The target is a DUF3471 domain-containing protein from Rhodocytophaga.

Target sequence: MYFPFILILLLTSSFTTSTPTNSFSGLHFFNVADVKEYEGIYSFQEDSPVRKYTITSKDNDLYGEADSYGANKLVKQAEADTFVSTSTYGSTIIFTRDGSTKKVTGLRLIIQGNTLQASRDK

Starting binder sequence: SEEEEELTEEEEEMLRPLRRRSARILEALMPPVDGGGEGEERHRRRLAEAQAPAARRLRRLVLRARRARAQ

Predicted complex (target, then binder):
């Protein structure tokens, strides 16, 4: 009465590869298109804790900076004109467009349960 | 001038939750803290430098609203 059934289960630890996610674009070739249209300086309403939000691009990625507090990468979401910031607690940025010209005219910043609106300066 | 005007106790009580909301928003907008002690100190300094002017801006808005009601 020596060895009852010994089941050896080899569980390979999952190798976690961190892949940046460009939401909804499985092939990513479609998202190489023009993030430059969002670039600009956006001014918040007077009652906002911040005065401006600066959008820049590098290598087809967007970055958002509130006032001078440091830029954070913005991650494109499945919804049109929608990004999520990589800041400490995150935020959602939704760019707004003129209904006639389709040009980007502003953004909404959704953060900590608040919505802050900013208009594009240029 | 407007920066030297004192707020009433009622105005200070109204400002307290607005300043707390402002502080939470400002912290959430900051880049993530780096893992070292220098990262934490930089974060704390950045936050402090942001909070004071935001608090002063809220004070000015309250004073401007007071003047608008007086007309």
């Amino acid at each position: 009465m020596y060895f009852p059934f010994i089941l050896i289960l080899l569980l390979t630890s999952s190798f976690t590869t961190s892949t940046p996610t460009n939401s909804f674009s499985g092939l990513h070739f479609f998202n190489v298109a023009d993030v430059k249209e969002y670039e600009g300086i956006y001014s918040f309403q007077e009652d906002s804790p911040v005065r401006k939000y600066t959008i820049t691009s590098k290598d087809n990625d967007l970055y958002g900076e509130a006032d001078s507090y440091g830029a954070n990468k913005l991650v494109k979401q499945a919804e049109a004109d929608t990004f999520v910031s990589t800041s400490t607690y995150g935020s959602t940025i939704i760019f707004t467009r003129d209904g006639s010209t389709k040009k980007v005219t502003g953004l909404r910043l959704i953060i900590q349960g608040n919505t802050l609106q900013a208009s594009r300066d240029k | 001038s407007e920066e030297e005007e004192e707020l009433t106790e009622e105005e200070e009580e109204m400002l307290r939750p607005l300043r707390r909301r402002s502080a939470r928003i400002l912290e959430a907008l900051m880049p993530p803290v780096d893992g070292g002690g220098e990262g934490e100190e930089r974060h704390r300094r950045r936050l402090a430098e942001a909070q004071a002017p935001a608090a002063r801006r809220l004070r000015r808005l309250v004073l401007r609203a007071r003047r608008a009601r007086a007309q």

Every structure and outcome here is a computer prediction, and none is a laboratory measurement.

## Step 1

In the binder's first helix, I25 packs on target P49, I111 and N114, and E27 on target Y89. In its second, R57 hydrogen-bonds to the target's E46 backbone and lies against target R51. What do I25L, E27Y and R57M do together?

Prediction: The variant ranks far lower and has no reliable pose, so no single swap can be blamed. The starting design remains the parent sequence.

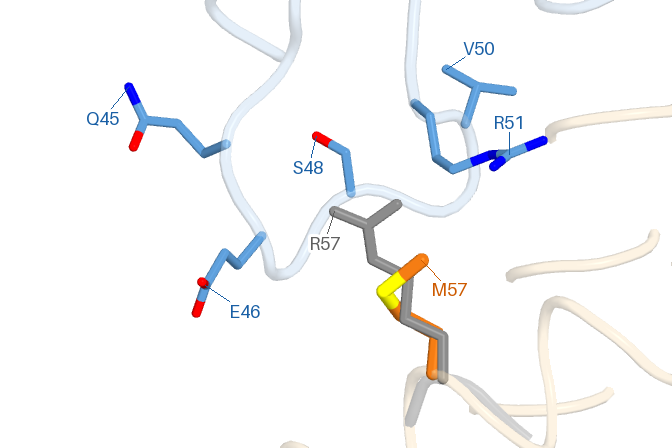
R57M overlaid on the parent's pose near target E46 and R51, with the old side chain gray, the new one orange and target residues blue. Only one of the repeated predictions is pictured each time, with dashes for its possible hydrogen bonds; some don't hold up in repeat predictions, and the text doesn't count them.

## Step 2

Binder M30, in the loop between the helices, packs on target Y69 and hydrogen-bonds through its backbone to target T88. How does M30T fare?

Prediction: Predicted binding is sharply reduced. The hydrogen bonds survive but the Y69 contact goes, suggesting that threonine is too short to cover the aromatic ring.

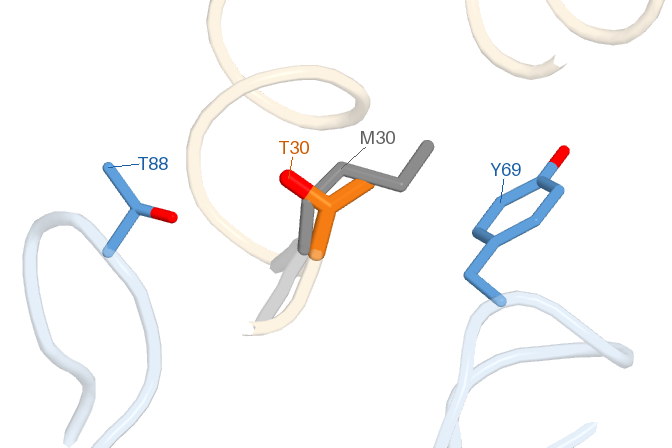
M30T beside target Y69 and T88.

## Step 3

Binder A28, late in the first helix, sits against target Y89, I111 and Q112. In the loop, M30 touches target Y69 and T88, and P32 rests on target S87. What follows from A28F, M30L and P32S?

Prediction: This combination ranks lower. F28 keeps alanine's partners, and L30 still reaches Y69 but loses its hydrogen bonds to T88, which S32 bonds to instead. The larger residue at 28 or the lost proline may shift the loop.

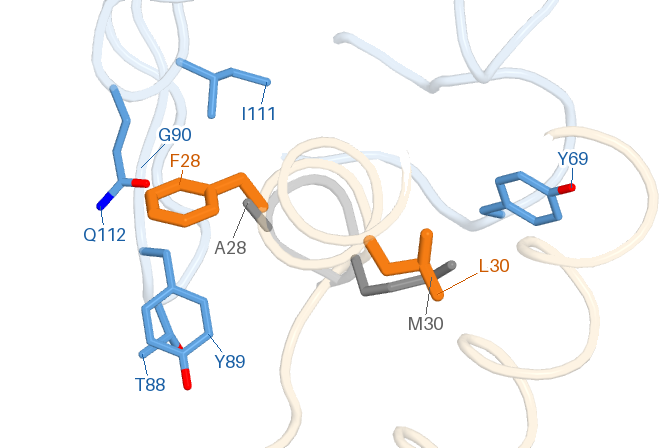
A28F and M30L among target Y69, T88, Y89, I111 and Q112.

## Step 4

On the binder's second helix, R46 packs on target Y69, and L61 on target E46 and D47. Do R46Y and L61Q help or hurt?

Prediction: The pair is predicted to bind worse. Y46 still meets Y69, while Q61 trades leucine's packing for a hydrogen bond to the E46 backbone. That may be a poor exchange, though neither swap is tested alone.

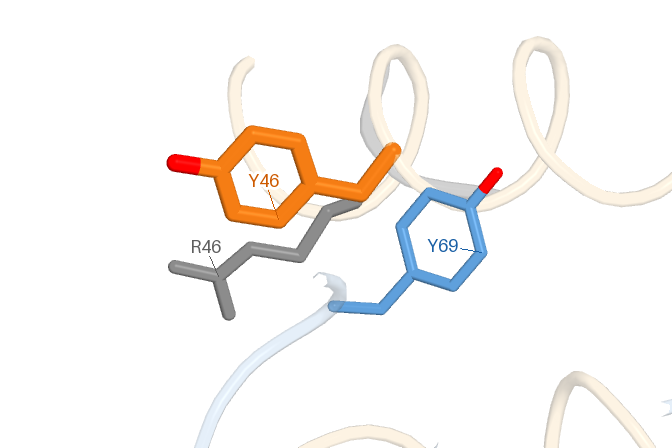
R46Y next to target Y69.

## Step 5

Binder R21, on the first helix, packs against and hydrogen-bonds to target N114, while loop residue M30 contacts target Y69 and T88. What happens with R21H and M30H?

Prediction: The ranking falls steeply, and the binder cannot be placed with confidence. Histidine may lack the reach and flexibility of the residues it replaces, but either swap could be responsible.

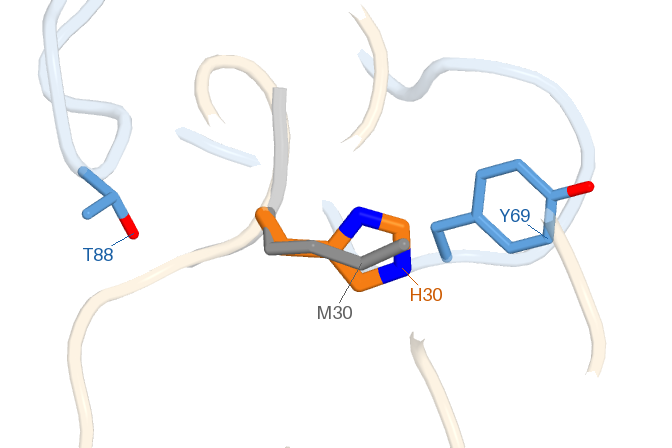
M30H overlaid on the parent's pose by target Y69 and T88.

## Step 6

Binder E27 in the first helix leans on target Y89, P32 in the loop on target S87, and A50 in the second helix on target Y69. What is the effect of E27N, P32W and A50S?

Prediction: Predicted binding is reduced. S50 stays on Y69, but N27 only grazes Y89 and W32 hardly reaches target T88. Thinner packing along this target loop is a plausible cause.

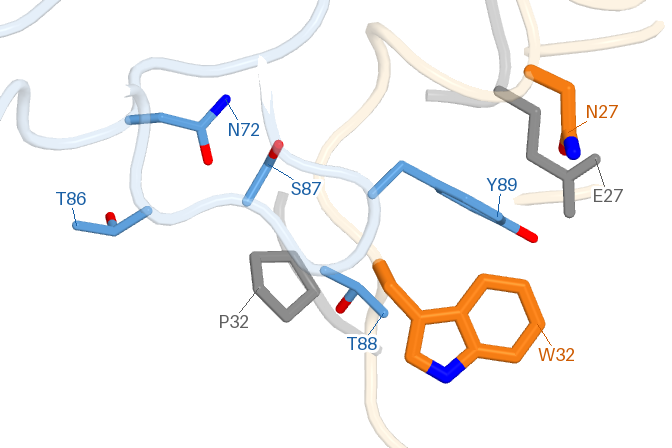
P32W and E27N near target S87, T88 and Y89.

## Step 7

Binder R57, on the second helix, hydrogen-bonds to the target's E46 backbone and packs on target R51, another positive residue. How does R57Q compare?

Prediction: It ranks higher and becomes the parent sequence. Q57 keeps both interactions without the charge, so relief of repulsion is the likely reason. Binder A54 also gains contact with target P49, while binder L29 leaves target L109.

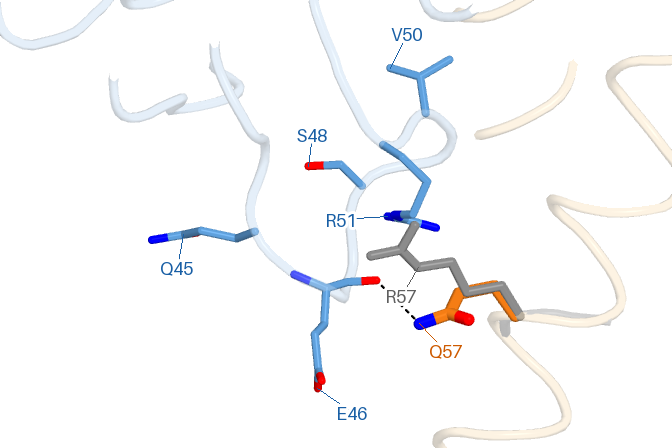
R57Q with target E46 and R51.

## Step 8

Binder L61, further along the second helix, rests on the acidic target residues E46 and D47. What does L61R do?

Prediction: The design is predicted to bind worse. Despite its complementary charge, R61 only packs on D47, and binder R64 loses its salt bridge to E46. Binder S22 and A54 also leave target P49. Leucine's packing seems more useful here than an added charge.

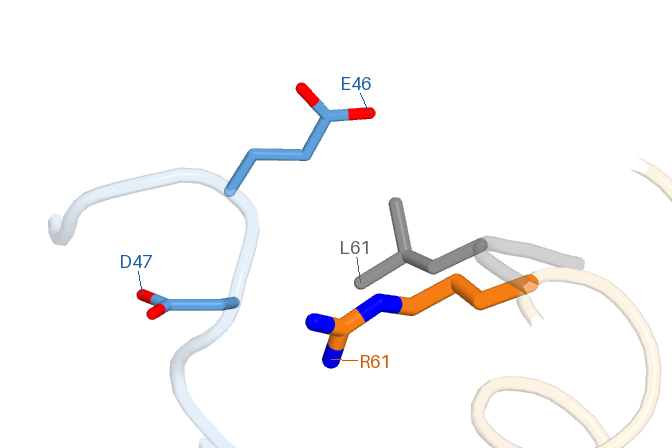
L61R beside target E46 and D47.

## Step 9

Binder L29 ends the first helix against target V50, A66 and I111. M30 in the loop and R46 in the second helix both touch target Y69. Where do L29M, M30L and R46L rank?

Prediction: They rank higher, and all are carried forward. M29 extends to target L109, both leucines pack on Y69, and L30 keeps the backbone bonds to target T88. Binder A28 gains a backbone hydrogen bond with target Y89. Better nonpolar packing may explain the gain, which belongs to the set as a whole.

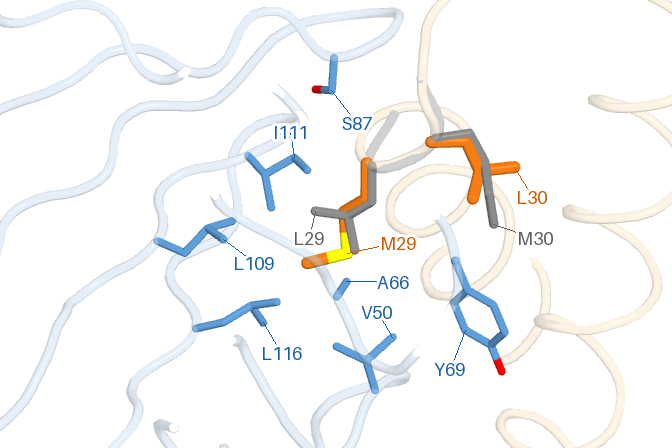
L29M and M30L among target V50, A66, Y69, L109 and I111.

## Step 10

In the binder's first helix, L26 touches target P49, and A28 lies against target Y89, I111 and Q112. Loop residue P31 packs on target G70 and bonds through its backbone to target T88. What comes of L26M, A28W and P31N?

Prediction: Predicted binding is greatly reduced, and no dependable pose emerges. Tryptophan could crowd the site, or losing proline could loosen the loop.

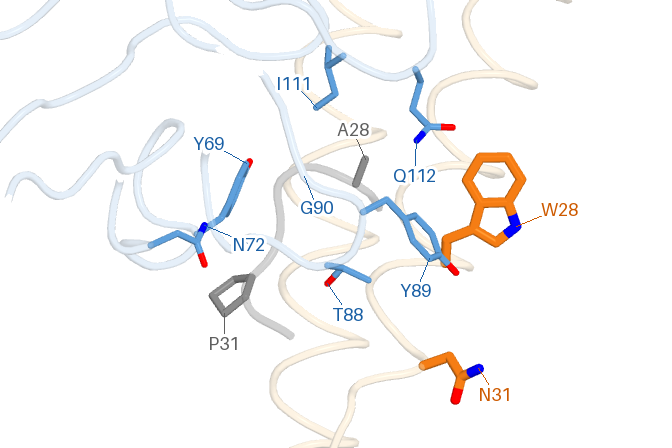
A28W and P31N overlaid on the parent's pose near target T88, Y89, I111 and Q112.

## Step 11

Besides packing on target Y89, I111 and Q112, first-helix A28 makes backbone hydrogen bonds with target S87, T88 and Y89. What does A28F do alone?

Prediction: It ranks lower. F28 retains the packing partners and the S87 bond but loses the bonds to T88 and Y89, and binder I25 comes off I111. The ring probably holds the backbone too far from the target.

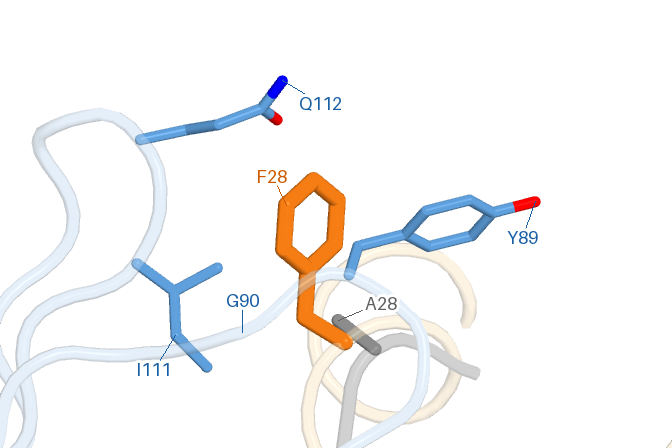
A28F against target Y89, G90, I111 and Q112.

## Step 12

Binder A54, on the second helix, packs on target P49. How does A54Y fare?

Prediction: It is predicted to bind much worse. Y54 adds packing on target S48 and a hydrogen bond to the target's D47 backbone. However, binder Q57 stops packing on target R51, and binder L61 leaves target E46 and D47, as though the tyrosine props the helix away.

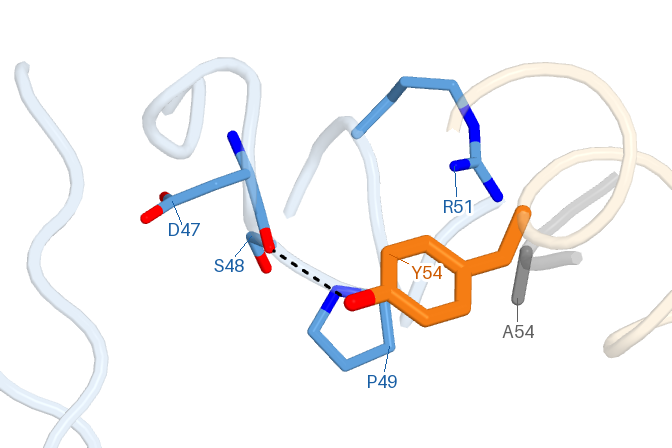
A54Y near target D47, S48, P49 and R51.

## Step 13

Binder M29, at the end of the first helix, packs on target V50, A66, L109 and I111. P53, within the second helix, only brushes target Y69. What results from M29L and P53A?

Prediction: Predicted binding is improved, giving a new parent sequence. The restored L29 gives up L109, and A53 remains marginal to the interface. Binder S22 regains target P49, and binder P31 meets target N72. Replacing proline may steady the helix, but the two swaps cannot be separated.

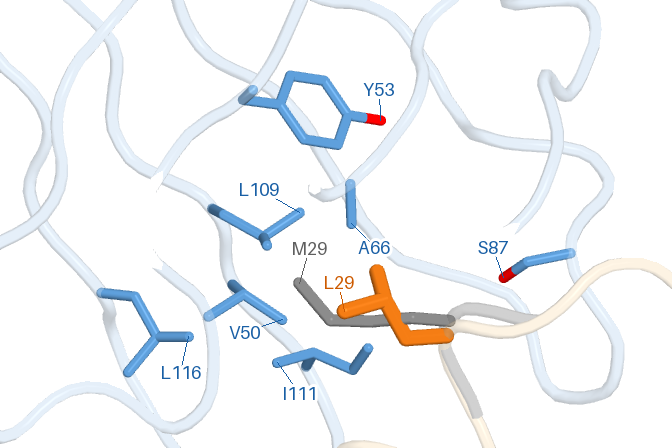
M29L among target V50, A66, L109 and I111.

## Step 14

Binder R21 in the first helix hydrogen-bonds to target N114. Q57 in the second bonds to the target's E46 backbone and packs on target R51. What do R21F and Q57D change?

Prediction: The variant ranks lower. F21 packs on target P49 and N114, and D57 forms a salt bridge with R51, but both original hydrogen bonds disappear. Binder L26 and A54 also lose P49. These losses apparently outweigh the new charge pair.

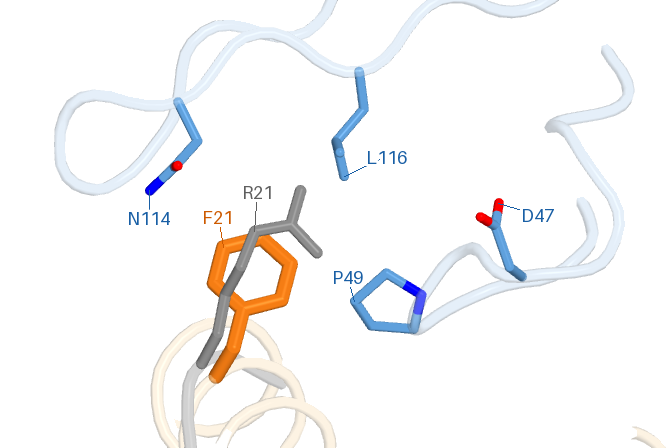
R21F near target P49 and N114.

## Step 15

Second-helix A54 lies against target P49 in the current parent sequence. What is the effect of A54I?

Prediction: Predicted binding is strongly reduced. I54 still touches P49, and binder L29 exchanges target V50 for L109. The contacts alone hardly explain so large a drop, but together with A54Y it suggests that only a small side chain fits.

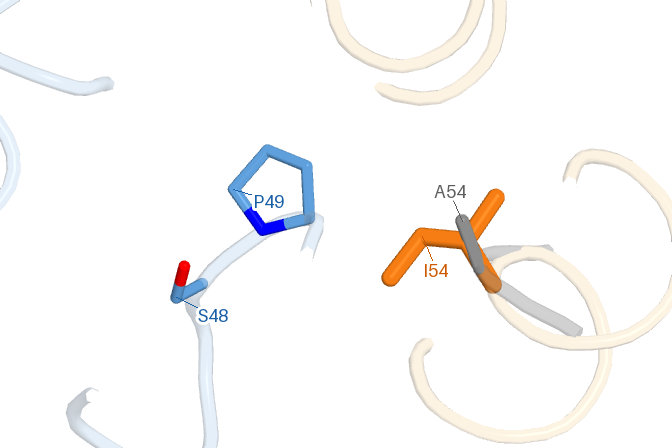
A54I beside target S48 and P49, with the old binder overlaid on the new pose.

## Step 16

In the binder's first helix, I25 covers target P49, I111, N114 and L116, and A28 fits against target Y89, I111 and Q112. Second-helix L46 packs on target Y69. How do I25D, A28T and L46Y perform?

Prediction: They rank far lower, leaving the binding pose uncertain. Placing aspartate's charge on a mostly nonpolar patch is probably costly, though the other swaps may contribute.

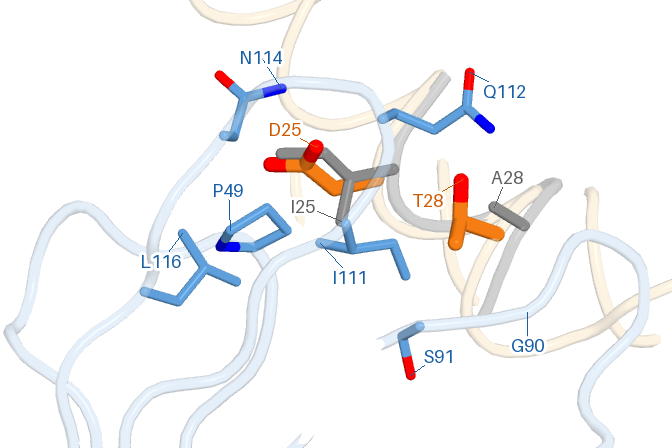
A28T and I25D overlaid on the parent's pose by target P49, I111, Q112, N114 and L116.

## Step 17

Binder A28 in the first helix makes backbone bonds with target S87, T88 and Y89. L30 in the loop bonds to T88 and packs on target Y69. What happens with A28V and L30Q?

Prediction: This design is predicted to bind worse. Both new residues keep their packing partners but lose those hydrogen bonds, and binder L29 loses its backbone bond to target N72. Branched valine may obstruct the close approach, although glutamine could share the blame.

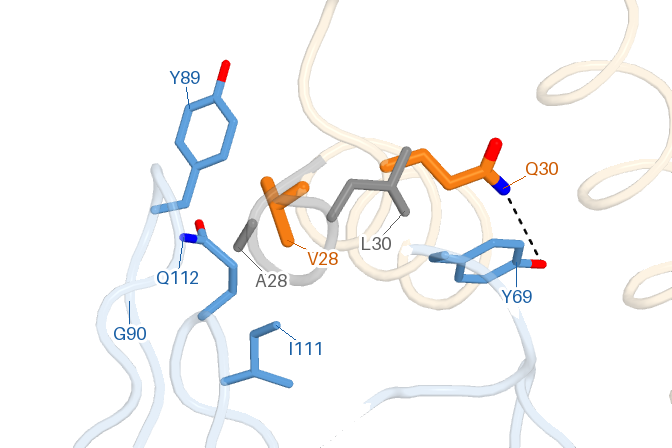
A28V and L30Q near target Y69, Y89, I111 and Q112.

## What the target wants

The best design comes from step 13 and carries M30L, R46L, P53A and R57Q. It ranks far higher than the start, with a confidently predicted interface.

Final binder sequence: SEEEEELTEEEEEMLRPLRRRSARILEALLPPVDGGGEGEERHRRLLAEAQAAAARQLRRLVLRARRARAQ

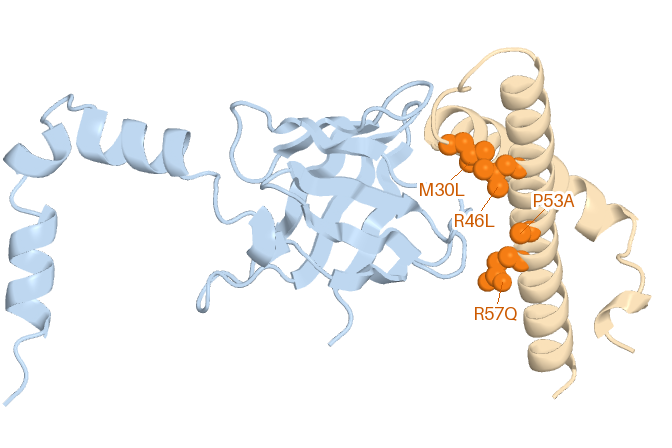
The final complex, with the target pale blue, the binder pale orange and side chains that differ from the start as orange spheres.

The predictions favor nonpolar side chains at binder positions 25 and 29, covering target P49, V50, A66 and I111. Target Y69 suits leucine or methionine at binder position 30, with leucine at 46 alongside. Alanine is favored at binder positions 28 and 54, probably because it allows a close approach, including the backbone hydrogen bonds from 28 to target S87, T88 and Y89.

At the polar edge, the predictions favor neutral glutamine at binder position 57 beside target R51, and leucine at 61 on target E46 and D47. The best design also keeps binder R21 bonded to target N114, R64 paired with target E46, and the loop prolines P31 and P32, though none is tested alone.

The clearest things to avoid are bulk at binder positions 28 and 54, short threonine at 30, and arginine at 57 or 61. A new hydrogen bond or salt bridge does not ensure better predicted binding when existing contacts are lost along with it.